# Review of a minibinder against a cyanobacterial restriction endonuclease subunit R

The starting design was a helical minibinder of 74 residues, modeled against a largely helical surface of restriction endonuclease subunit R from Cyanobacteriota. Every structure and outcome described here came from computation, and none was measured.

Target sequence: MSYSDFKSLDTLASLGIDMLEPVPSLIQADPISPSDFLQEALRRFVPLATAINTEKARSEYLIAPILSEITVINPRISLFSGKNFNVDPAQGLTGFFDFILTDNPDKLTIKAPVVVVVEAKNENINEGLPQCLATMYAARLVNQKEPEMAERTVYGTVTTGQVWRFLALTPEGKAMVDLNDRYLTPVDELLGVLVAMTTR

Starting binder sequence: SPDEVLKLHDPNPTPEEMRERIRAMFAIFREMAESKPRFSDAKLQALEQQAIDREMDNAEIITLFAGYMARVTQ

Modelled complex:
Amino acid sequence: MSYSDFKSLDTLASLGIDMLEPVPSLIQADPISPSDFLQEALRRFVPLATAINTEKARSEYLIAPILSEITVINPRISLFSGKNFNVDPAQGLTGFFDFILTDNPDKLTIKAPVVVVVEAKNENINEGLPQCLATMYAARLVNQKEPEMAERTVYGTVTTGQVWRFLALTPEGKAMVDLNDRYLTPVDELLGVLVAMTTR
Amino acid sequence: SPDEVLKLHDPNPTPEEMRERIRAMFAIFREMAESKPRFSDAKLQALEQQAIDREMDNAEIITLFAGYMARVTQ
Repeated sequence: MSYSDFKSLDTLASLGIDMLEPVPSLIQADPISPSDFLQEALRRFVPLATAINTEKARSEYLIAPILSEITVINPRISLFSGKNFNVDPAQGLTGFFDFILTDNPDKLTIKAPVVVVVEAKNENINEGLPQCLATMYAARLVNQKEPEMAERTVYGTVTTGQVWRFLALTPEGKAMVDLNDRYLTPVDELLGVLVAMTTR
Repeated sequence: SPDEVLKLHDPNPTPEEMRERIRAMFAIFREMAESKPRFSDAKLQALEQQAIDREMDNAEIITLFAGYMARVTQ
């Protein structure tokens, strides 16, 4: 069993996640203007990702540039892509993730705190929510091994690159979904939310 | 160019296809950076060679370039 085997809320019950509470807002954040890099990257890559329209293309050409921008805004944030995250195989908390952000300057190893988990989809965002939550739960276990990091909320997002749905898993194990999706346009509001999630 | 990157996009590329994709991405990166005050073609070529030598994935080369772009815009 791996992260990709969590296909419904029922499969999350074994992790103690019994419900996903909808909330009007997970986080309040001011917009952040995109750099020249991100503006140019999106201008060139949006048509490319749209034409290819696979999860991989959306990950590489829409999601990665947006997440890379976060590491330029705050160099303490580290971005990891397409690696194994083997935390507790007995609970199925093992396998590959699309992206992870840590509030730790170690660029080589995933170290606490894990602050944002990103699940990429080319369509149906709802289908990615259970897998994203399972990976967020694994991230919470990693943070709990470090007493100073155990109080951090783990945020998550399931995204096509154009639509971004946000999740939170509190230190107490409460799972929430933000009722307000964010969109690639305007990217400044999206950046504001993503950066805020890395610091709180 | 974007057309070259699109043409080379394969979910399971050969090593040569990976190198061609990296070169096509760095051609686009050059277009973004070449008008910037501190642009150095030699430094960008070194980053491209580093990406090839270390077999960097797309997120890694984008992150590498985002840092370079910030520095050359200053």

From the binder's first helix and the loop after it, V5, L6 and H9 covered target L48, I52, K56 and Y61. The second helix laid M25 and I28 against target F45, and M32 against target E40, A41 and R44. The fourth gathered I62, F65, A66 and M69 around target F37. Salt bridges joined binder R21, E31 and K36 to target E60, R44 and D36, respectively, while binder N58 and T63 supplied hydrogen bonds.

Each variant carried one substitution and was compared with the parent sequence, meaning the best design up to that point.

## 1. I to V at position 28

Scoring I to V at position 28 suggested far poorer binding to the target. In the parent sequence, I28 of the second helix rested against target F45, whereas the variant could not be placed reliably. Valine is similarly branched and hydrophobic but one carbon smaller, so reaching the aromatic ring may have depended on that extra length. I28 was kept.

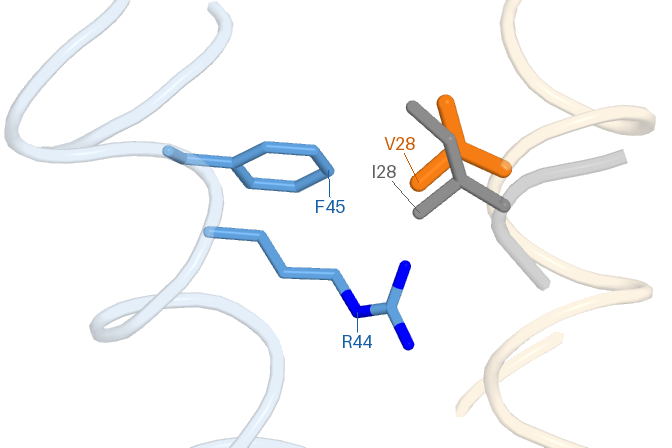
I to V at binder position 28, with the old side chain in gray, the new one in orange and target R44 and F45 in blue. Throughout, dashed lines are the polar contacts of just the one model drawn; the text follows the consensus of the predictions, so the two can differ.

## 2. A to E at position 42

With A to E at position 42, the complex was predicted to hold together about as well as before. This position lay in the binder's third helix, where neither residue made a persistent contact with the target. The added charge probably had nothing to pair with or disturb, and the substitution was not adopted.

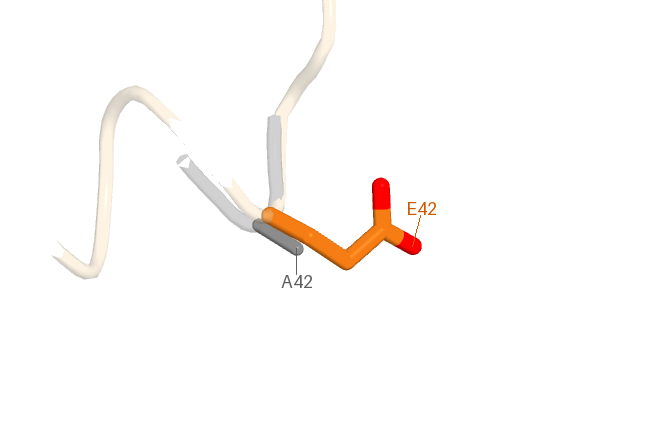
A to E at binder position 42, with no target residue near enough to be drawn.

## 3. I to H at position 62

Under I to H at position 62, predicted binding was far worse. I62, in the fourth helix, had nestled among target F37, A64 and P65, and with histidine no dependable bound arrangement emerged. That patch was nonpolar, so it likely offered little compensation for burying the polar nitrogens of an imidazole ring. Isoleucine stayed.

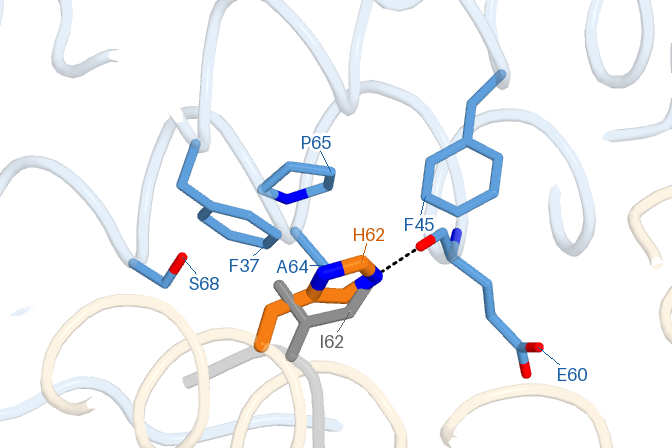
I to H at binder position 62, shown with target F37, F45, E60, A64, P65 and S68.

## 4. H to Y at position 9

For modeled binding to the target, H to Y at position 9 was strongly detrimental. Like histidine, the tyrosine in this loop lay against target I52 and K56, and it added a hydrogen bond to the backbone of target A57. Elsewhere, binder I28 gained target R44, binder M32 traded R44 for target F37, and binder M69 lost target D36.

The larger ring may have nudged the binder into a less favorable seating, although these contacts did not clearly account for so large a penalty. H9 was retained.

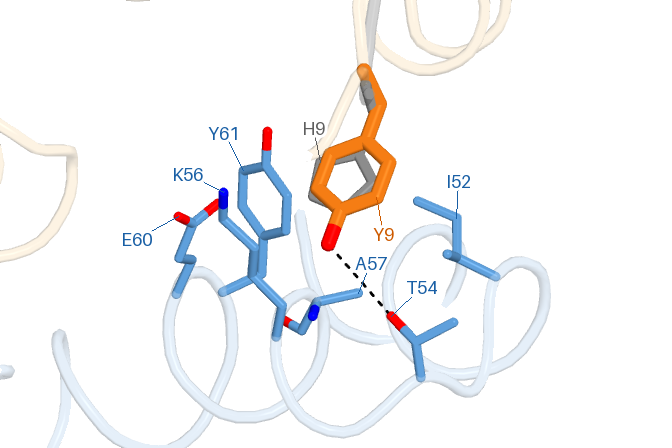
H to Y at binder position 9, among target I52, T54, K56, A57, E60 and Y61.

## 5. A to D at position 66

A to D at position 66 yielded a binder expected to grip the target much less firmly than the parent sequence. The methyl group of A66, in the fourth helix, had sat against target F37; the variant's position on the target was uncertain. Aspartate would press a larger, charged group against that ring, probably stripping it of water without supplying a partner. The substitution was dropped.

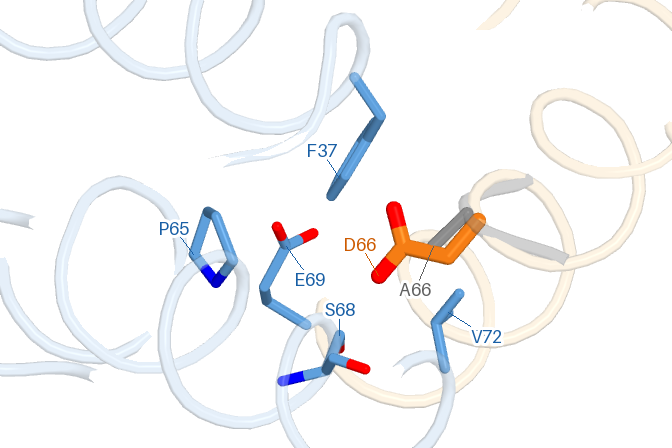
A to D at binder position 66, with the variant laid onto the parent sequence's pose beside target F37, P65, S68, E69 and V72.

## 6. D to S at position 57

The modeled complex suggested that D to S at position 57 loosened binding relative to the parent sequence. In this loop before the fourth helix, both residues only grazed target S81, and the variant added a contact between binder M32 and target F37. Aspartate may have been the better partner for the S81 hydroxyl, but the contacts left the loss largely unexplained. D57 remained.

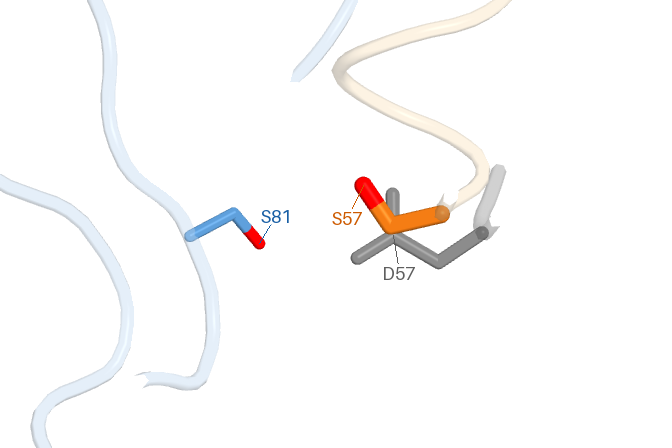
D to S at binder position 57, next to target S81.

## 7. K to Y at position 36

Evaluating K to Y at position 36 pointed to poorer predicted binding. From the loop after the second helix, K36 had formed a salt bridge with target D36, which tyrosine replaced with a hydrogen bond. Binder M32 picked up target F37, but binder M25, I62 and M69 lost their contacts with target Y61, A64 and D36, respectively.

A neutral hydroxyl was plausibly a weaker partner for the carboxylate than a positive amine, and the lost packing may have added to the cost. Lysine was kept.

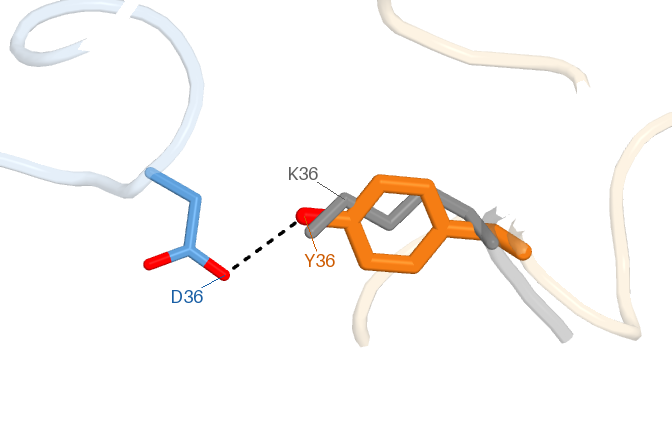
K to Y at binder position 36, opposite target D36.

## 8. T to S at position 63

Owing to T to S at position 63, the complex was predicted to weaken sharply. T63, in the fourth helix, had hydrogen-bonded to target S68, and the serine variant had no convincing placement despite keeping a hydroxyl. Threonine's methyl group may have oriented that hydroxyl or filled space beside it. The parent sequence was unchanged.

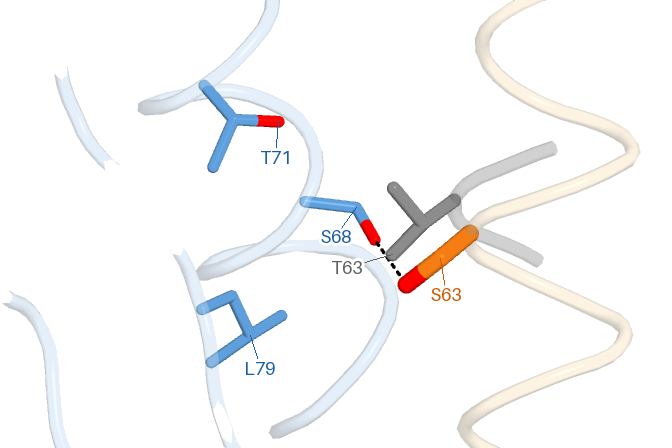
T to S at binder position 63, near target S68, T71 and L79.

## 9. E to R at position 31

Under E to R at position 31, computed binding was far worse. E31 had linked the second helix to target R44 through a salt bridge, and after the charge reversal the binder could not be positioned with confidence. The likely cause was that an attraction had become a repulsion between two arginines. E31 stayed in place.

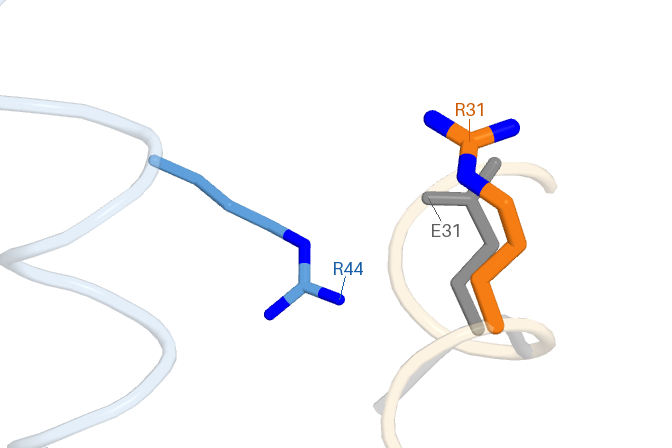
E to R at binder position 31, with the variant superimposed on the parent sequence's pose beside target R44.

## 10. A to L at position 59

For predicted binding, A to L at position 59 was detrimental. Near the start of the fourth helix, alanine had only brushed target A64, S68, S81 and F99. Leucine made fuller contact with target A64 and the strand residues L79, S81 and F99, while binder M32 gained target F37.

The added packing did not explain the decline. One possibility was that leucine's bulk propped the helix slightly out of its preferred position. Alanine was retained.

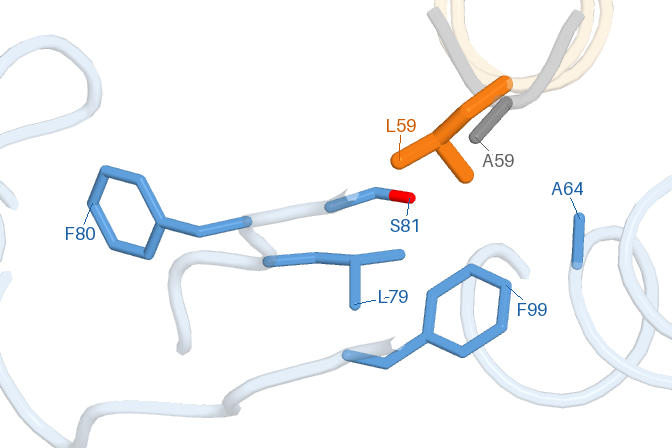
A to L at binder position 59, facing target A64, L79, F80, S81 and F99.

## 11. M to Q at position 18

M to Q at position 18 gave a binder predicted to hold the target less firmly than the parent sequence. Neither residue, early in the second helix, engaged the target consistently, and the only contact change was that binder M32 met target F37. The interface offered no clear explanation, so the effect may have been indirect. Glutamine was not carried forward.

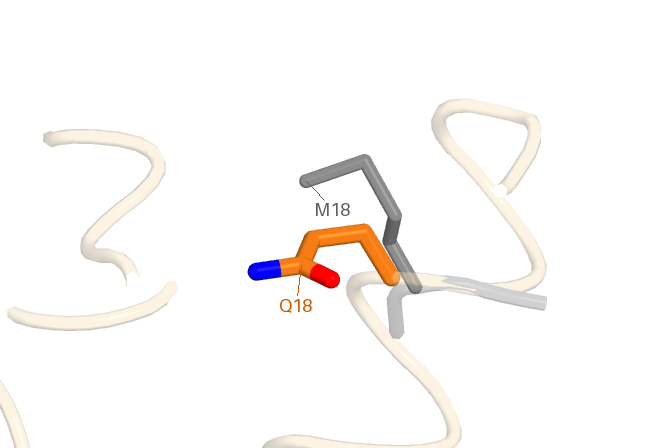
M to Q at binder position 18, with no target residue close enough to appear.

## 12. K to Q at position 36

Modeling suggested that K to Q at position 36 greatly loosened binding relative to the parent sequence. Glutamine, though long and polar, could not reproduce lysine's salt bridge with target D36, and no trustworthy bound arrangement was found. Together with the tyrosine variant, this implied that positive charge mattered here, though it did not show why glutamine fared worse than tyrosine. K36 was again kept.

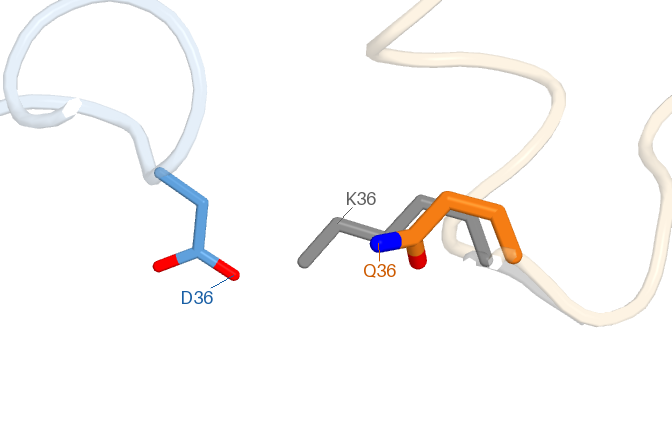
K to Q at binder position 36, beside target D36.

## 13. V to L at position 5

Scoring V to L at position 5 suggested better binding to the target. From the first helix, both residues leaned on target L48 and Y61, so the predicted gain involved no new partner. Leucine reaches farther and may have fitted this hydrophobic surface more closely. It also generally suits a helix better than the beta-branched valine does. This variant became the parent sequence.

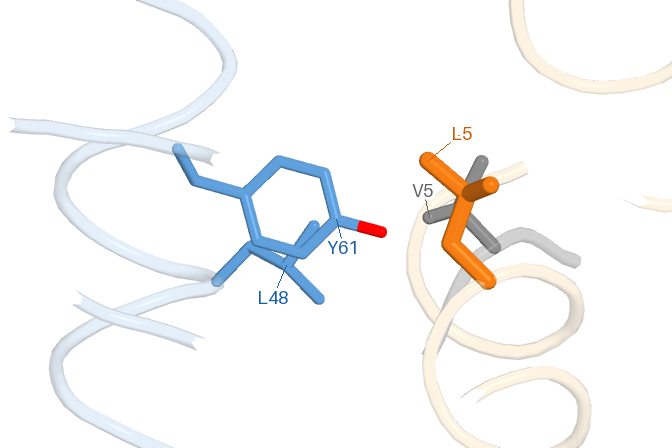
V to L at binder position 5, against target L48 and Y61.

## 14. A to G at position 66

Owing to A to G at position 66, the modeled complex weakened greatly. Alanine had rested on target F37, whereas glycine merely skimmed target F37 and V72. Binder F29 and M32 gained contact with F37, and M32 left target R44. Binder I28 shifted from target F45 to R44, and binder L5 lost target Y61.

Removing the methyl group probably left a gap and made the fourth helix more flexible. Taken with the aspartate result, this suggested a need for a small nonpolar side chain, and A66 remained.

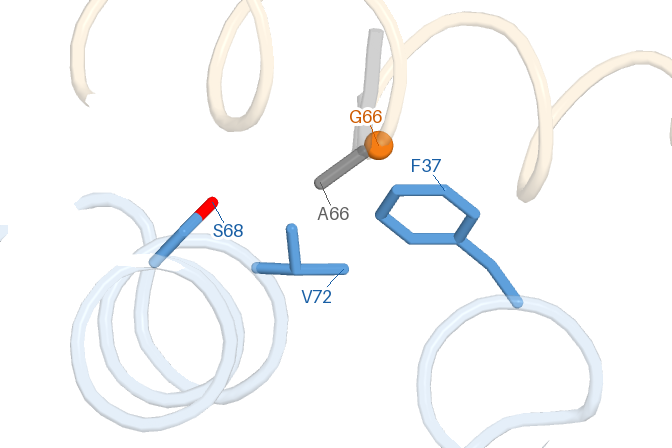
A to G at binder position 66, with target F37, S68 and V72.

## 15. R to D at position 21

Under R to D at position 21, binding was expected to be far worse. R21, in the second helix, had formed a salt bridge with target E60 while lying close to the like charge of target K56. Aspartate might in principle have suited K56, but the variant had no well-defined position on the target. Its short acidic side chain probably forfeited the bridge and repelled E60 instead. Arginine was kept.

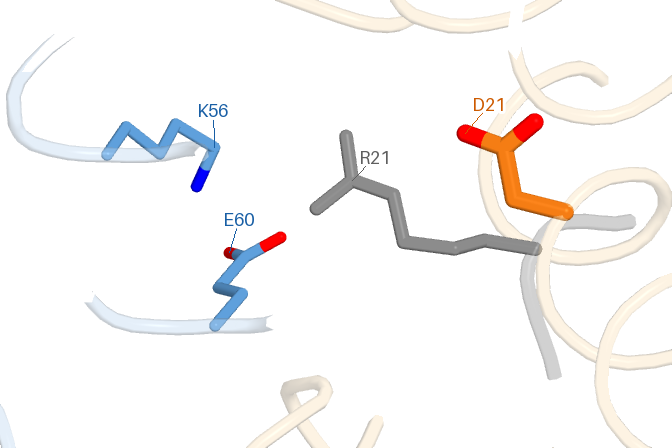
R to D at binder position 21, near target K56 and E60.

## 16. P to E at position 2

For computed binding to the target, P to E at position 2 was beneficial. At the start of the first helix, proline had made only glancing contact with target L48. Glutamate lay along target R44 and formed a salt bridge with it. Binder I28 also gained contact with R44, while binder M32 lost contact with target F45.

The improvement plausibly came from giving R44 another acidic partner alongside binder E31, at a position that had contributed little. This variant, which also carried L5, became the parent sequence.

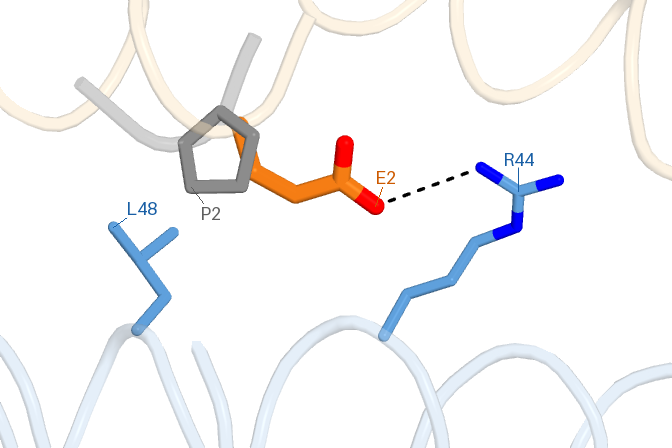
P to E at binder position 2, alongside target R44 and L48.

## 17. M to G at position 18

M to G at position 18 yielded a binder predicted to grip the target about as firmly as the parent sequence. Neither residue had a lasting target contact. Binder N58 exchanged its hydrogen bond to the backbone of target E60 for bonds to the E60 side chain and target Y61.

Because the methionine side chain appeared dispensable here, its loss alone seemed unlikely to explain the earlier glutamine result, although the parent sequences differed. M18 was retained.

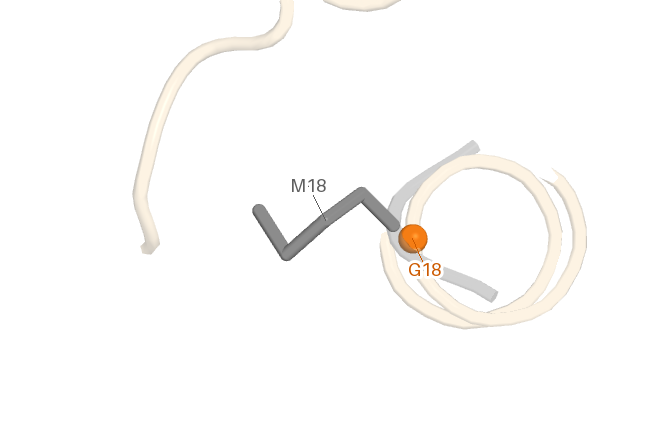
M to G at binder position 18, with no target residue within drawing range.

## The final design

The best design was variant 16, combining V to L at position 5 with P to E at position 2. It was predicted to bind far better than the starting design, and its interface was modeled with confidence.

Final binder sequence: SEDELLKLHDPNPTPEEMRERIRAMFAIFREMAESKPRFSDAKLQALEQQAIDREMDNAEIITLFAGYMARVTQ

Most of the original contacts persisted. In the final model, binder D57 also hydrogen-bonded to target S81, and binder T63 added a backbone hydrogen bond with target S68. Binder R21 was no longer among the steady contacts, which left the role of its salt bridge less certain.

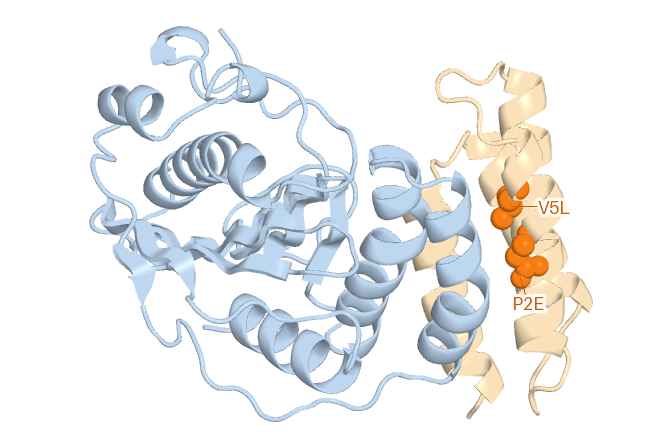
The whole final complex, with the target in pale blue, the binder in pale orange and the changed side chains, E2 and L5, as orange spheres.

## What this target wants from a binder

The predictions favored closely fitted nonpolar side chains along the target's helices: leucine at binder position 5 against target L48 and Y61, isoleucine at 28 against target F45, and isoleucine at 62 with alanine at 66 against target F37. Binder L6, M25, M32, N58, F65 and M69 also lined the interface but were never varied.

Around that core, the predictions favored complementary charges, with glutamates at binder positions 2 and 31 for target R44 and lysine at 36 for target D36. They also preferred arginine to aspartate at binder position 21, and threonine at 63 and aspartate at 57 to serine.

The modeled results argued against putting polar groups beside target F37, trimming binder residues 28, 63 or 66, and neutralizing or reversing paired charges. They also discouraged extra bulk at binder positions 9 and 59, where tyrosine and leucine added contacts yet gave weaker predicted binding than histidine and alanine.